Q: What chemical problem does this site on arsenate reductase from Actinomycetota pose?

A: It mixes greasy side chains, charged groups and exposed backbone. A binder has to cover the grease while finding partners for the polar atoms it buries. The structures and binding effects described here are all predicted, not measured.

Q: Here are the enzyme and the starting nanobody, each numbered sequentially rather than by an antibody scheme.

Target: MGIEVDVVLYMKEPPDGELLTRIIKGLEDPVEDLVRKDSKFKKMELVADDYVGNIKAVVELLSNQKALLQRPLVVKGKIDGSGSLKAIIGRPKDRIVDFIKS

Starting binder: QVQLQESGGGLVQAGGSLRLSCAASGSNFINWISGWYRQAPGKQRELLASIFLDGFPDYADSVKDRFTISRDNAKNTVYLQINSLKPEDTAVYYCNSLFRDSSGRFYEYWGQGTQVTVSS

Modelled complex:
């Protein structure tokens, strides 16, 4: 039988900084994992340790460098409401399935 | 009700290739996420590759060099191209899809599986 749940995927770019901050409050992963440490990150000479546990730094970085979002970011809850949100980084797929069902 | 049907398996020599297909049949829905899994005798089922609604793929490290997942939304079909096959790839290959209806409800379906046997 079907499972009714409000879920949004962010695949390319994060939401704006206010919504991103709300999402991070319910993120099950360490906040720094939202930042892809790929060739772009390295070319900008960013330092991974600067983001460990640092919500403000992560939000500022992703607001200015939206392509560095680790994907997919899976958010459960009403994003256009005022209630709390839950989130995960949806890798691997089974993690998403378990998250939707929980 | 949705049904998933795998096809394209068979017996192949090491070094060969197969293209597996997972065709969805049934009522109107959005195939939100699909994945290919395999299960060898006496082993746990393992996720090999997944593909999201927008076509973005994700792969297990063990297969990322040899397997390619793709989707054709017009045919409601997901594909797994499996290249450079080895005897250890011998398994039943399953597809799994997470569908979302117009009300936002999620439904998970499994296919019946297709056997891939790789001889040396």
């Amino acid at each position: 039988m079907g499972i009714e749940v409000d879920v949004v995927l962010y695949m390319k770019e994060p939401p704006d900084g206010e919504l991103l901050t709300r999402i991070i409050k319910g993120l099950e992963d360490p906040v720094e994992d939202l930042v892809r440490k790929d060739s772009k990150f390295k070319k900008m000479e960013l330092v991974a340790d600067d983001y460990v546990g640092n919500i403000k730094a992560v939000v500022e970085l992703l607001s200015n460098q939206k392509a560095l979002l680790q994907r997919p970011l899976v958010v459960k809850g009403k994003i256009d409401g005022s209630g709390s949100l839950k989130a995960i980084i949806g890798r691997p797929k089974d993690r998403i399935v378990d998250f939707i069902k929980s | 009700q949705v049904q998933l049907q795998e096809s394209g398996g068979g017996l192949v020599q090491a070094g060969g290739s197969l293209r597996l297909s997972c065709a969805a049949s049934g009522s109107n829905f959005i195939n939100w996420i699909s994945g290919w899994y395999r299960q060898a005798p006496g082993k746990q089922r393992e996720l090999l590759a997944s593909i999201f609604l927008d076509g973005f793929p994700d792969y297990a490290d063990s297969v990322k060099d040899r397997f390619t997942i793709s989707r054709d939304n017009a045919k409601n079909t997901v594909y797994l191209q499996i290249n450079s096959l080895k005897p250890e790839d011998t398994a039943v290959y399953y597809c799994n899809s997470l569908f979302r209806d117009s009300s936002g409800r999620f439904y998970e379906y499994w296919g019946q599986g297709t056997q891939v046997t790789v001889s040396s």

Round one changes the binder's Phe106 to Trp. What is the verdict?

A: Phe106, in CDR3, lies against the target's Val5, Val7 and Ile100 and makes a backbone hydrogen bond with Ile3. The substitution is predicted to be detrimental and is dropped. Trp keeps that bond but loses Val5, while the binder's Trp32 loses Val7. The larger ring probably fits less neatly.

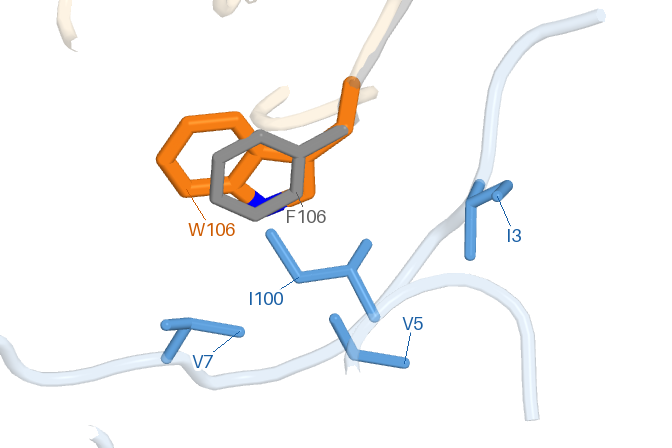
Phe106 to Trp beside Ile3, Val5, Val7 and Ile100, with the old side chain gray, the new one orange and target residues blue. Only one of the repeated predictions is pictured each time, with dashes for its possible hydrogen bonds; a bond that most other predictions lack is treated as absent in the text.

Q: After Leu53 to Phe, is the binder predicted to bind more or less avidly?

A: Leu53, in CDR2, has no steady target contact. The prediction is more avidly, making this the best design so far. Phe only grazes the target's Leu9, but the binder's Phe52 gains Leu9, Trp32 gains Ile96 and Phe56 gains Pro72. Other contacts go, including Phe106's backbone bond, so the benefit may come from the loops resettling.

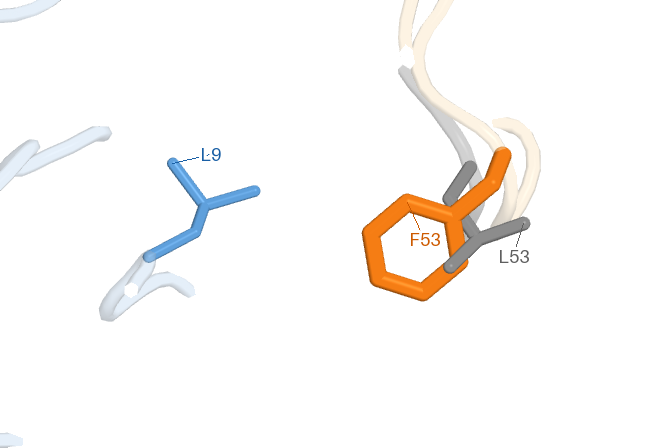
Leu53 to Phe beside the target's Leu9.

Q: How do Phe52 to Tyr, Asp54 to His and Arg105 to Ser affect recognition?

A: Phe52 covers the target's Leu9, Met11, Pro72 and Ile96, Asp54 brushes Met11, and Arg105 has no steady partner here. Predicted recognition suffers badly, with no reliable binding arrangement. Burying a hydroxyl in that greasy patch could be costly, but the three effects cannot be separated.

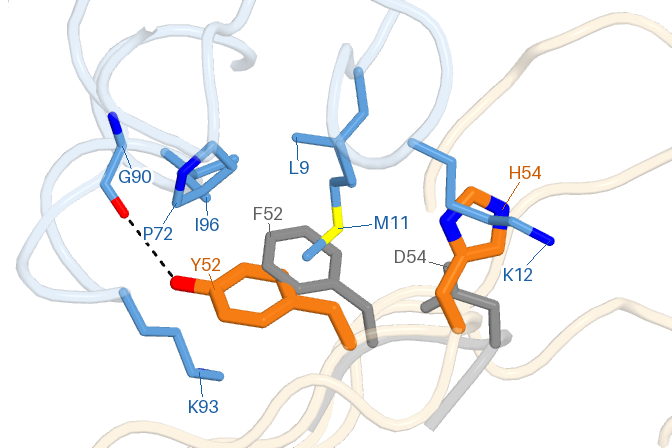
Phe52 to Tyr and Asp54 to His near the target's Leu9, Met11, Pro72 and Ile96.

Q: Would a variant with Trp32 to Phe, Ile33 to Gln and Arg105 to Thr be predicted to bind less well than the best design so far?

A: In CDR1, Trp32 rests on the target's Val7, Ile96 and Ile100, and Ile33 on Lys93. Arg105 is free. Yes, far less well by prediction, and the binder cannot be placed with confidence. A smaller ring and a polar neighbour may leave the hydrophobic surface poorly covered.

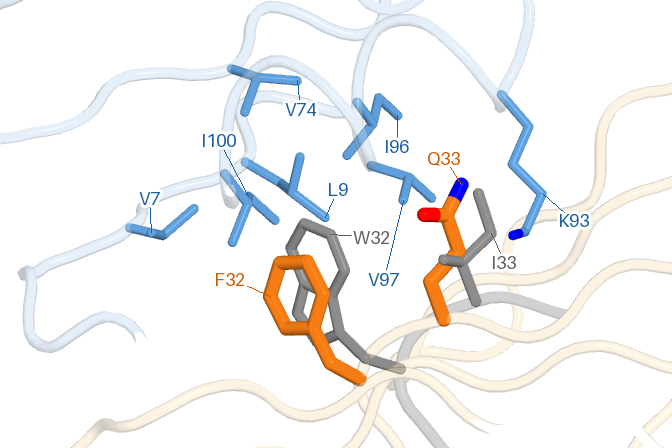
Trp32 to Phe and Ile33 to Gln near the target's Val7, Lys93, Ile96 and Ile100.

Q: What is the binding outcome of Asn31 to Asp, Ile33 to Leu and Phe56 to Trp?

A: Asn31 has no steady contact, Ile33 touches the target's Lys93, and Phe56 touches Met11 and Pro72. An improvement is predicted, and all three are carried forward. Leu33 reaches Ile96 as well as Lys93, Trp56 keeps only Met11, and Asp31 stays free. The binder's Trp32 and Arg100 lose packing on Val7. Leucine's reach may help, though no substitution can take sole credit.

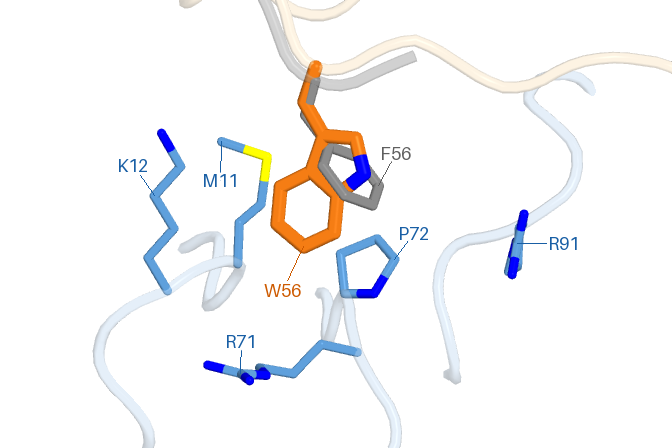
Phe56 to Trp near the target's Met11, Arg71, Pro72 and Arg91.

Q: Verdict on Asn28 to Thr, Phe52 to Leu and Pro57 to Thr?

A: Only Phe52 has steady contacts, with the target's Leu9, Met11, Pro72 and Ile96. The set is predicted to be beneficial and becomes the best design so far. Leu52 keeps all but Ile96, and neither threonine engages the target. The binder's Trp32 regains Val7, Phe106 gains Val5 and Trp56 gains Arg91, while Asp58 loses its salt bridge to Arg91. Better overall packing may outweigh that loss.

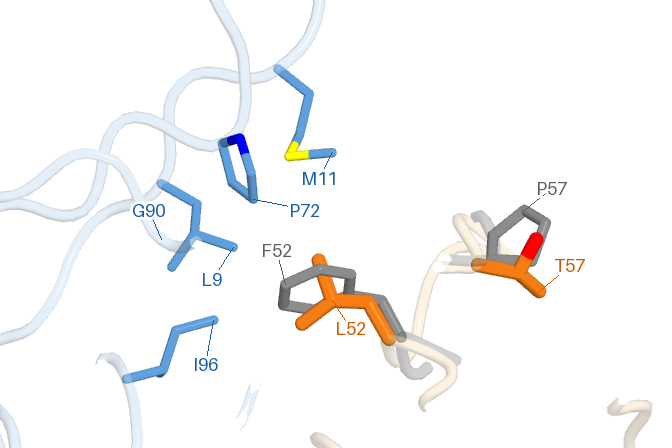
Phe52 to Leu and Pro57 to Thr near the target's Leu9, Met11, Pro72 and Ile96.

Q: After Phe106 to Ile, is predicted binding more or less avid?

A: Phe106 now spans the target's Val5, Val7 and Ile100, with its backbone bonded to Ile3. Much less avid, the prediction says. Ile keeps everything except Val7, suggesting that a short, branched side chain cannot reach across this patch.

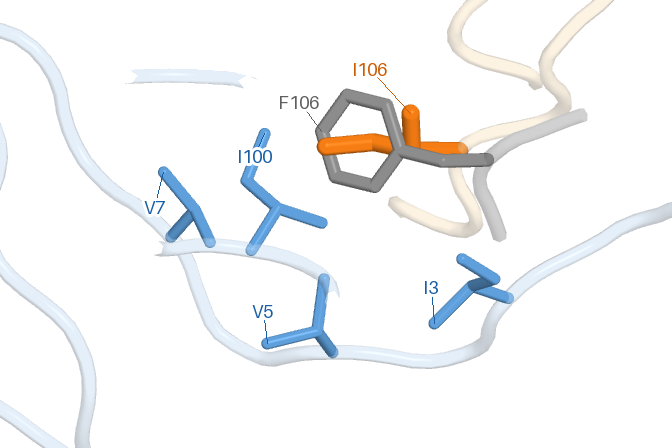
Phe106 to Ile beside the target's Ile3, Val5, Val7 and Ile100.

Q: What does Phe106 to Trp do to recognition in the present background?

A: Phe106 starts from those same contacts. Predicted recognition suffers greatly. Trp adds packing on the target's Ile3 and a hydrogen bond to the Val5 backbone, but no longer packs on Val5. The binder's Trp32 also loses Ile100, and Arg105 loses Ile3. The extra bulk seems to disturb its neighbours.

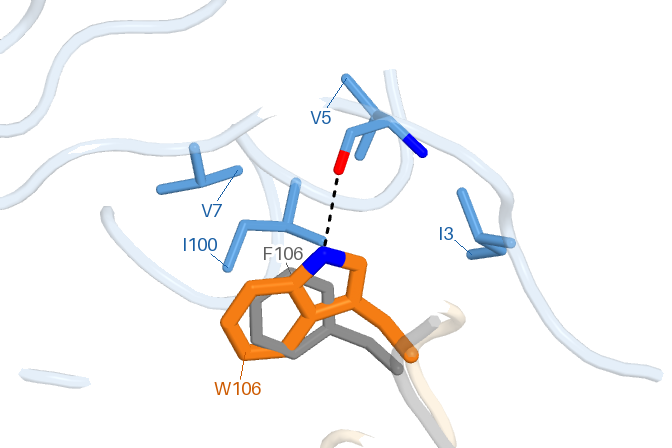
Phe106 to Trp beside the target's Ile3, Val5, Val7 and Ile100.

Q: Would a variant with Leu33 to Ile, Phe53 to Leu and Trp56 to Phe be expected to bind less well?

A: Leu33 touches the target's Lys93 and Ile96, Phe53 skims Leu9, and Trp56 covers Met11, Arg71, Pro72 and Arg91. Yes, with these reversions it is expected to bind far less well. Ile33 and Phe56 keep the same partners, Leu53 leaves Leu9, and the binder's Asp54 gains Met11. The contacts do little to explain so large a drop.

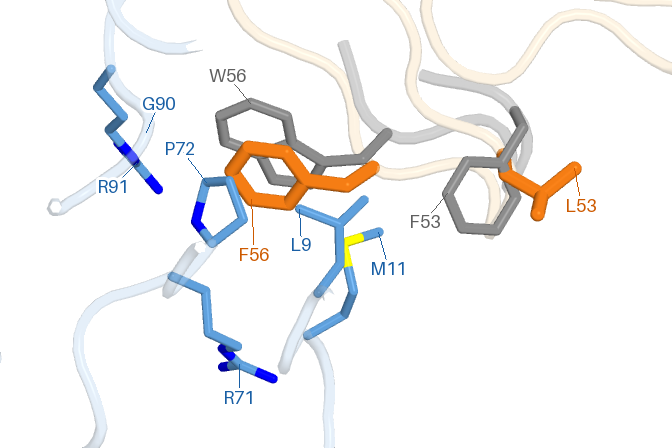
Trp56 to Phe and Phe53 to Leu near the target's Leu9, Met11, Pro72 and Arg91.

Q: What is the binding outcome of Tyr107 to Leu?

A: Tyr107, in CDR3, lies on the target's Met1 and Gly2. A reduction is predicted. Leu holds only Gly2, so the broad ring probably covers the end of the chain better.

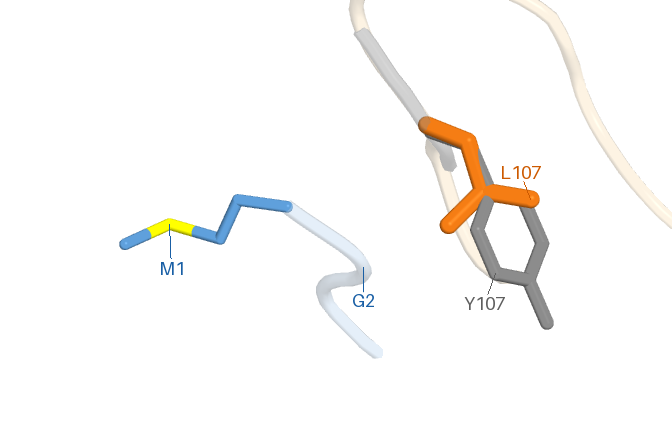
Tyr107 to Leu beside the target's Met1 and Gly2.

Q: Verdict on Leu33 to Ser?

A: Leu33 sits against Lys93 and Ile96 on a target helix. The change is predicted to be highly detrimental, leaving no dependable model of the complex. Small, polar serine presumably cannot cover Ile96 or the lysine's hydrocarbon stem.

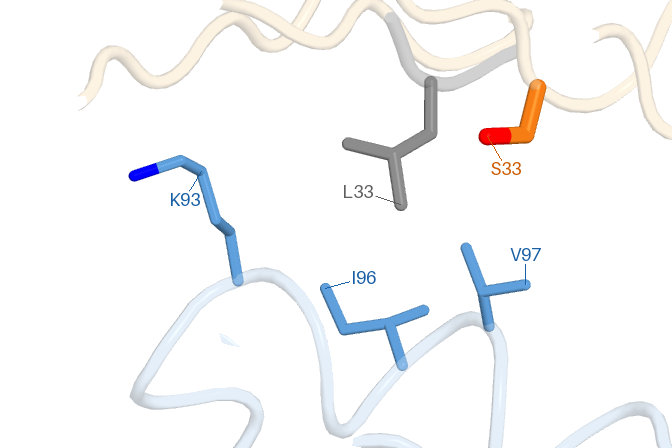
Leu33 to Ser near the target's Lys93, Ile96 and Val97.

Q: After Trp32 to Leu, Leu33 to Phe and Arg100 to Trp, is modelled binding more or less avid?

A: Trp32 spans the target's Val7, Leu9, Ile96 and Ile100, Leu33 meets Lys93 and Ile96, and Arg100 hydrogen-bonds to the Val7 backbone. Far less avid, by prediction, with the binder's placement uncertain. All three new residues are hydrophobic, so greasiness alone apparently cannot replace shape and polar pairing.

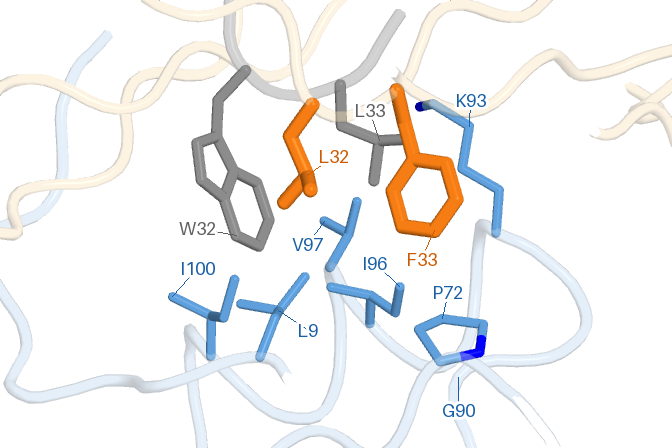
Trp32 to Leu and Leu33 to Phe near the target's Leu9, Lys93, Ile96 and Ile100.

Q: Could you explain how Asn96 to Gln, Arg100 to Val and Glu108 to Gln affect recognition?

A: These CDR3 residues make polar links to the target: Asn96 to Lys93, Arg100 to the Val7 backbone, and Glu108 to Lys101 by a salt bridge. Predicted recognition suffers severely, and no convincing arrangement emerges. Lengthening one partner, removing another and neutralising the third probably disrupts those links, in unknown shares.

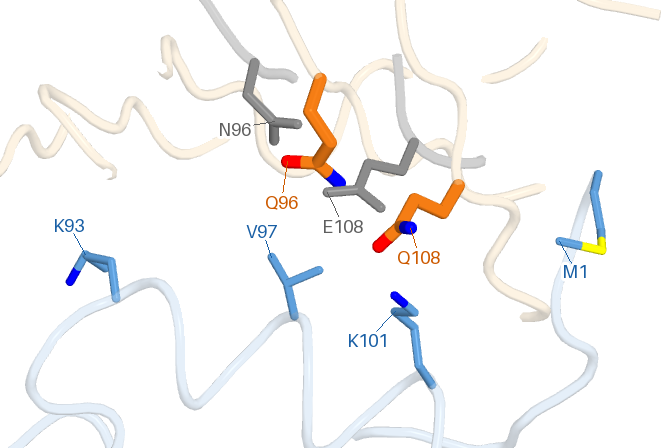
Glu108 to Gln and Asn96 to Gln near the target's Lys93, Val97 and Lys101.

Q: Would the Gly35 to Asp variant be predicted to bind less well?

A: Gly35, in CDR1, only just meets the target's Lys93. Yes, much less well in the prediction, which gives no trustworthy placement. Pairing with the lysine looks attractive, but there may be no room for a side chain, and the target's nearby Asp94 could repel an acid.

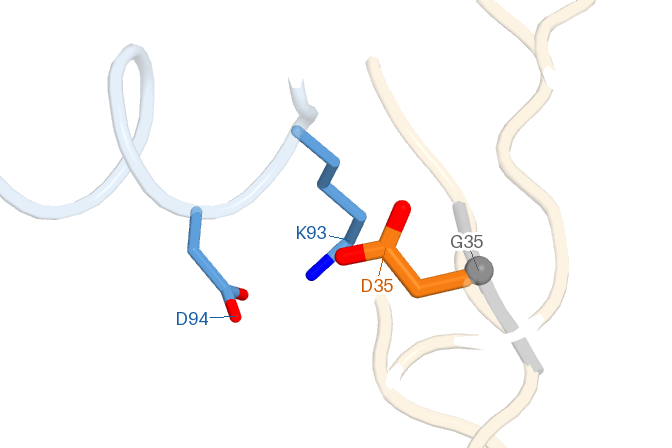
Gly35 to Asp, laid onto the earlier design's pose, near the target's Lys93 and Asp94.

Q: What is the binding outcome of Leu33 to Glu, Ser34 to Leu and Arg105 to Leu?

A: Leu33 contacts the target's Lys93 and Ile96, Ser34 grazes Lys93, and Arg105 now leans on Ile3 and Glu4. A large reduction is predicted, with the binding mode unresolved. A charge against Ile96 is one plausible cause, and crowding at position 34 is another.

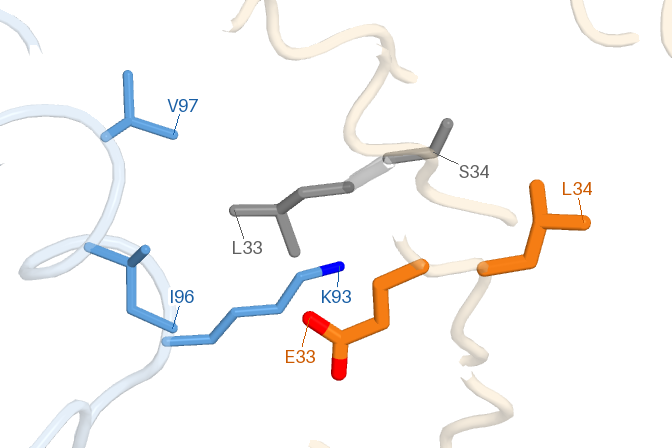
Leu33 to Glu and Ser34 to Leu near the target's Lys93, Ile96 and Val97.

Q: Verdict on Leu33 to Phe, Ser34 to Lys and Arg100 to Gln?

A: Leu33 and Ser34 adjoin the target's Lys93, Leu33 also covers Ile96, and Arg100 bonds to the Val7 backbone. The set is predicted to be strongly detrimental. The binder docks differently, with Phe33 on Val97 and Lys101, Lys34 lacking a steady partner, and Gln100 brushing Leu9. Added bulk and positive charge near Lys93 may displace it.

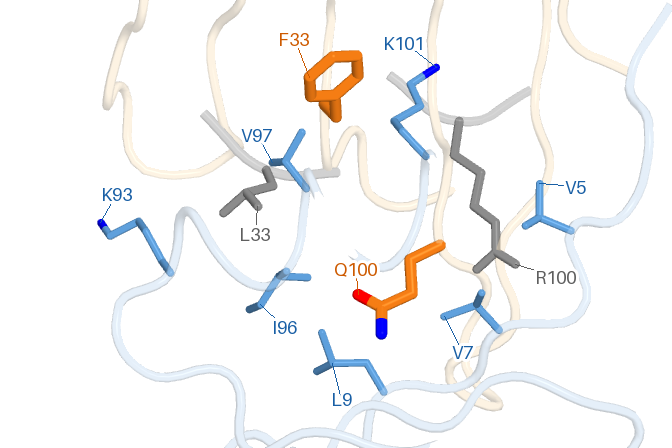
Leu33 to Phe and Arg100 to Gln near the target's Val7, Leu9, Lys93, Val97 and Lys101.

Q: After Phe106 to Glu, is computed binding more or less avid?

A: Phe106 covers the target's Val5, Val7 and Ile100 and bonds to the Ile3 backbone. Far less avid is the prediction. Glu keeps only Ile100, while the binder's Arg105 loses Ile3 and Glu4, and Tyr107 loses Met1. A carboxylate on this nonpolar patch seems to loosen the whole stretch.

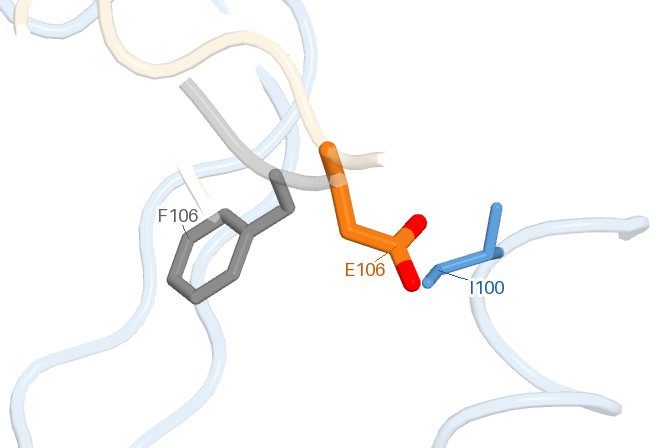
Phe106 to Glu beside the target's Ile100, with the old binder laid onto the new pose.

Q: Which design comes out best overall?

A: The one from round six, carrying Thr28, Asp31, Leu33, Leu52, Phe53, Trp56 and Thr57. It is predicted to bind far better than the start, with a confidently modelled interface.

Final binder: QVQLQESGGGLVQAGGSLRLSCAASGSTFIDWLSGWYRQAPGKQRELLASILFDGWTDYADSVKDRFTISRDNAKNTVYLQINSLKPEDTAVYYCNSLFRDSSGRFYEYWGQGTQVTVSS

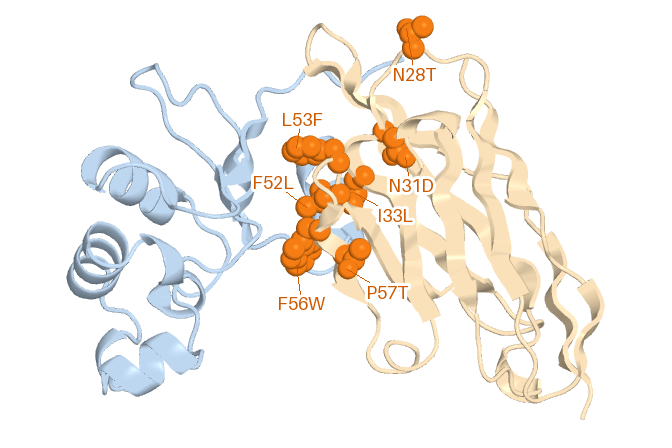
The final complex, with the target pale blue, the binder pale orange and side chains that differ from the start as orange spheres.

Q: What does this target want from a binder?

A: The predictions favor well-fitted hydrophobic side chains with polar partners around them. Single substitutions support phenylalanine at binder position 106 over the target's Val5, Val7 and Ile100, tyrosine at 107 over Met1, and phenylalanine at 53 near Leu9. They also favor leucine over serine at 33, and glycine over aspartate at 35.

With less individual evidence, they favor the binder's Trp32, Leu52 and Trp56 across the hydrophobic surface running from the target's Val7 to Met11 and Pro72. The modelled polar links worth keeping run from the binder's Tyr37 to Lys93 and Asp94, Asn96 to Lys93, Arg100 to the Val7 backbone, and Glu108 to Lys101.

They argue against polar or charged groups on the greasy patches, crowding around the target's Lys93, and either a bulkier or a shorter side chain at binder position 106.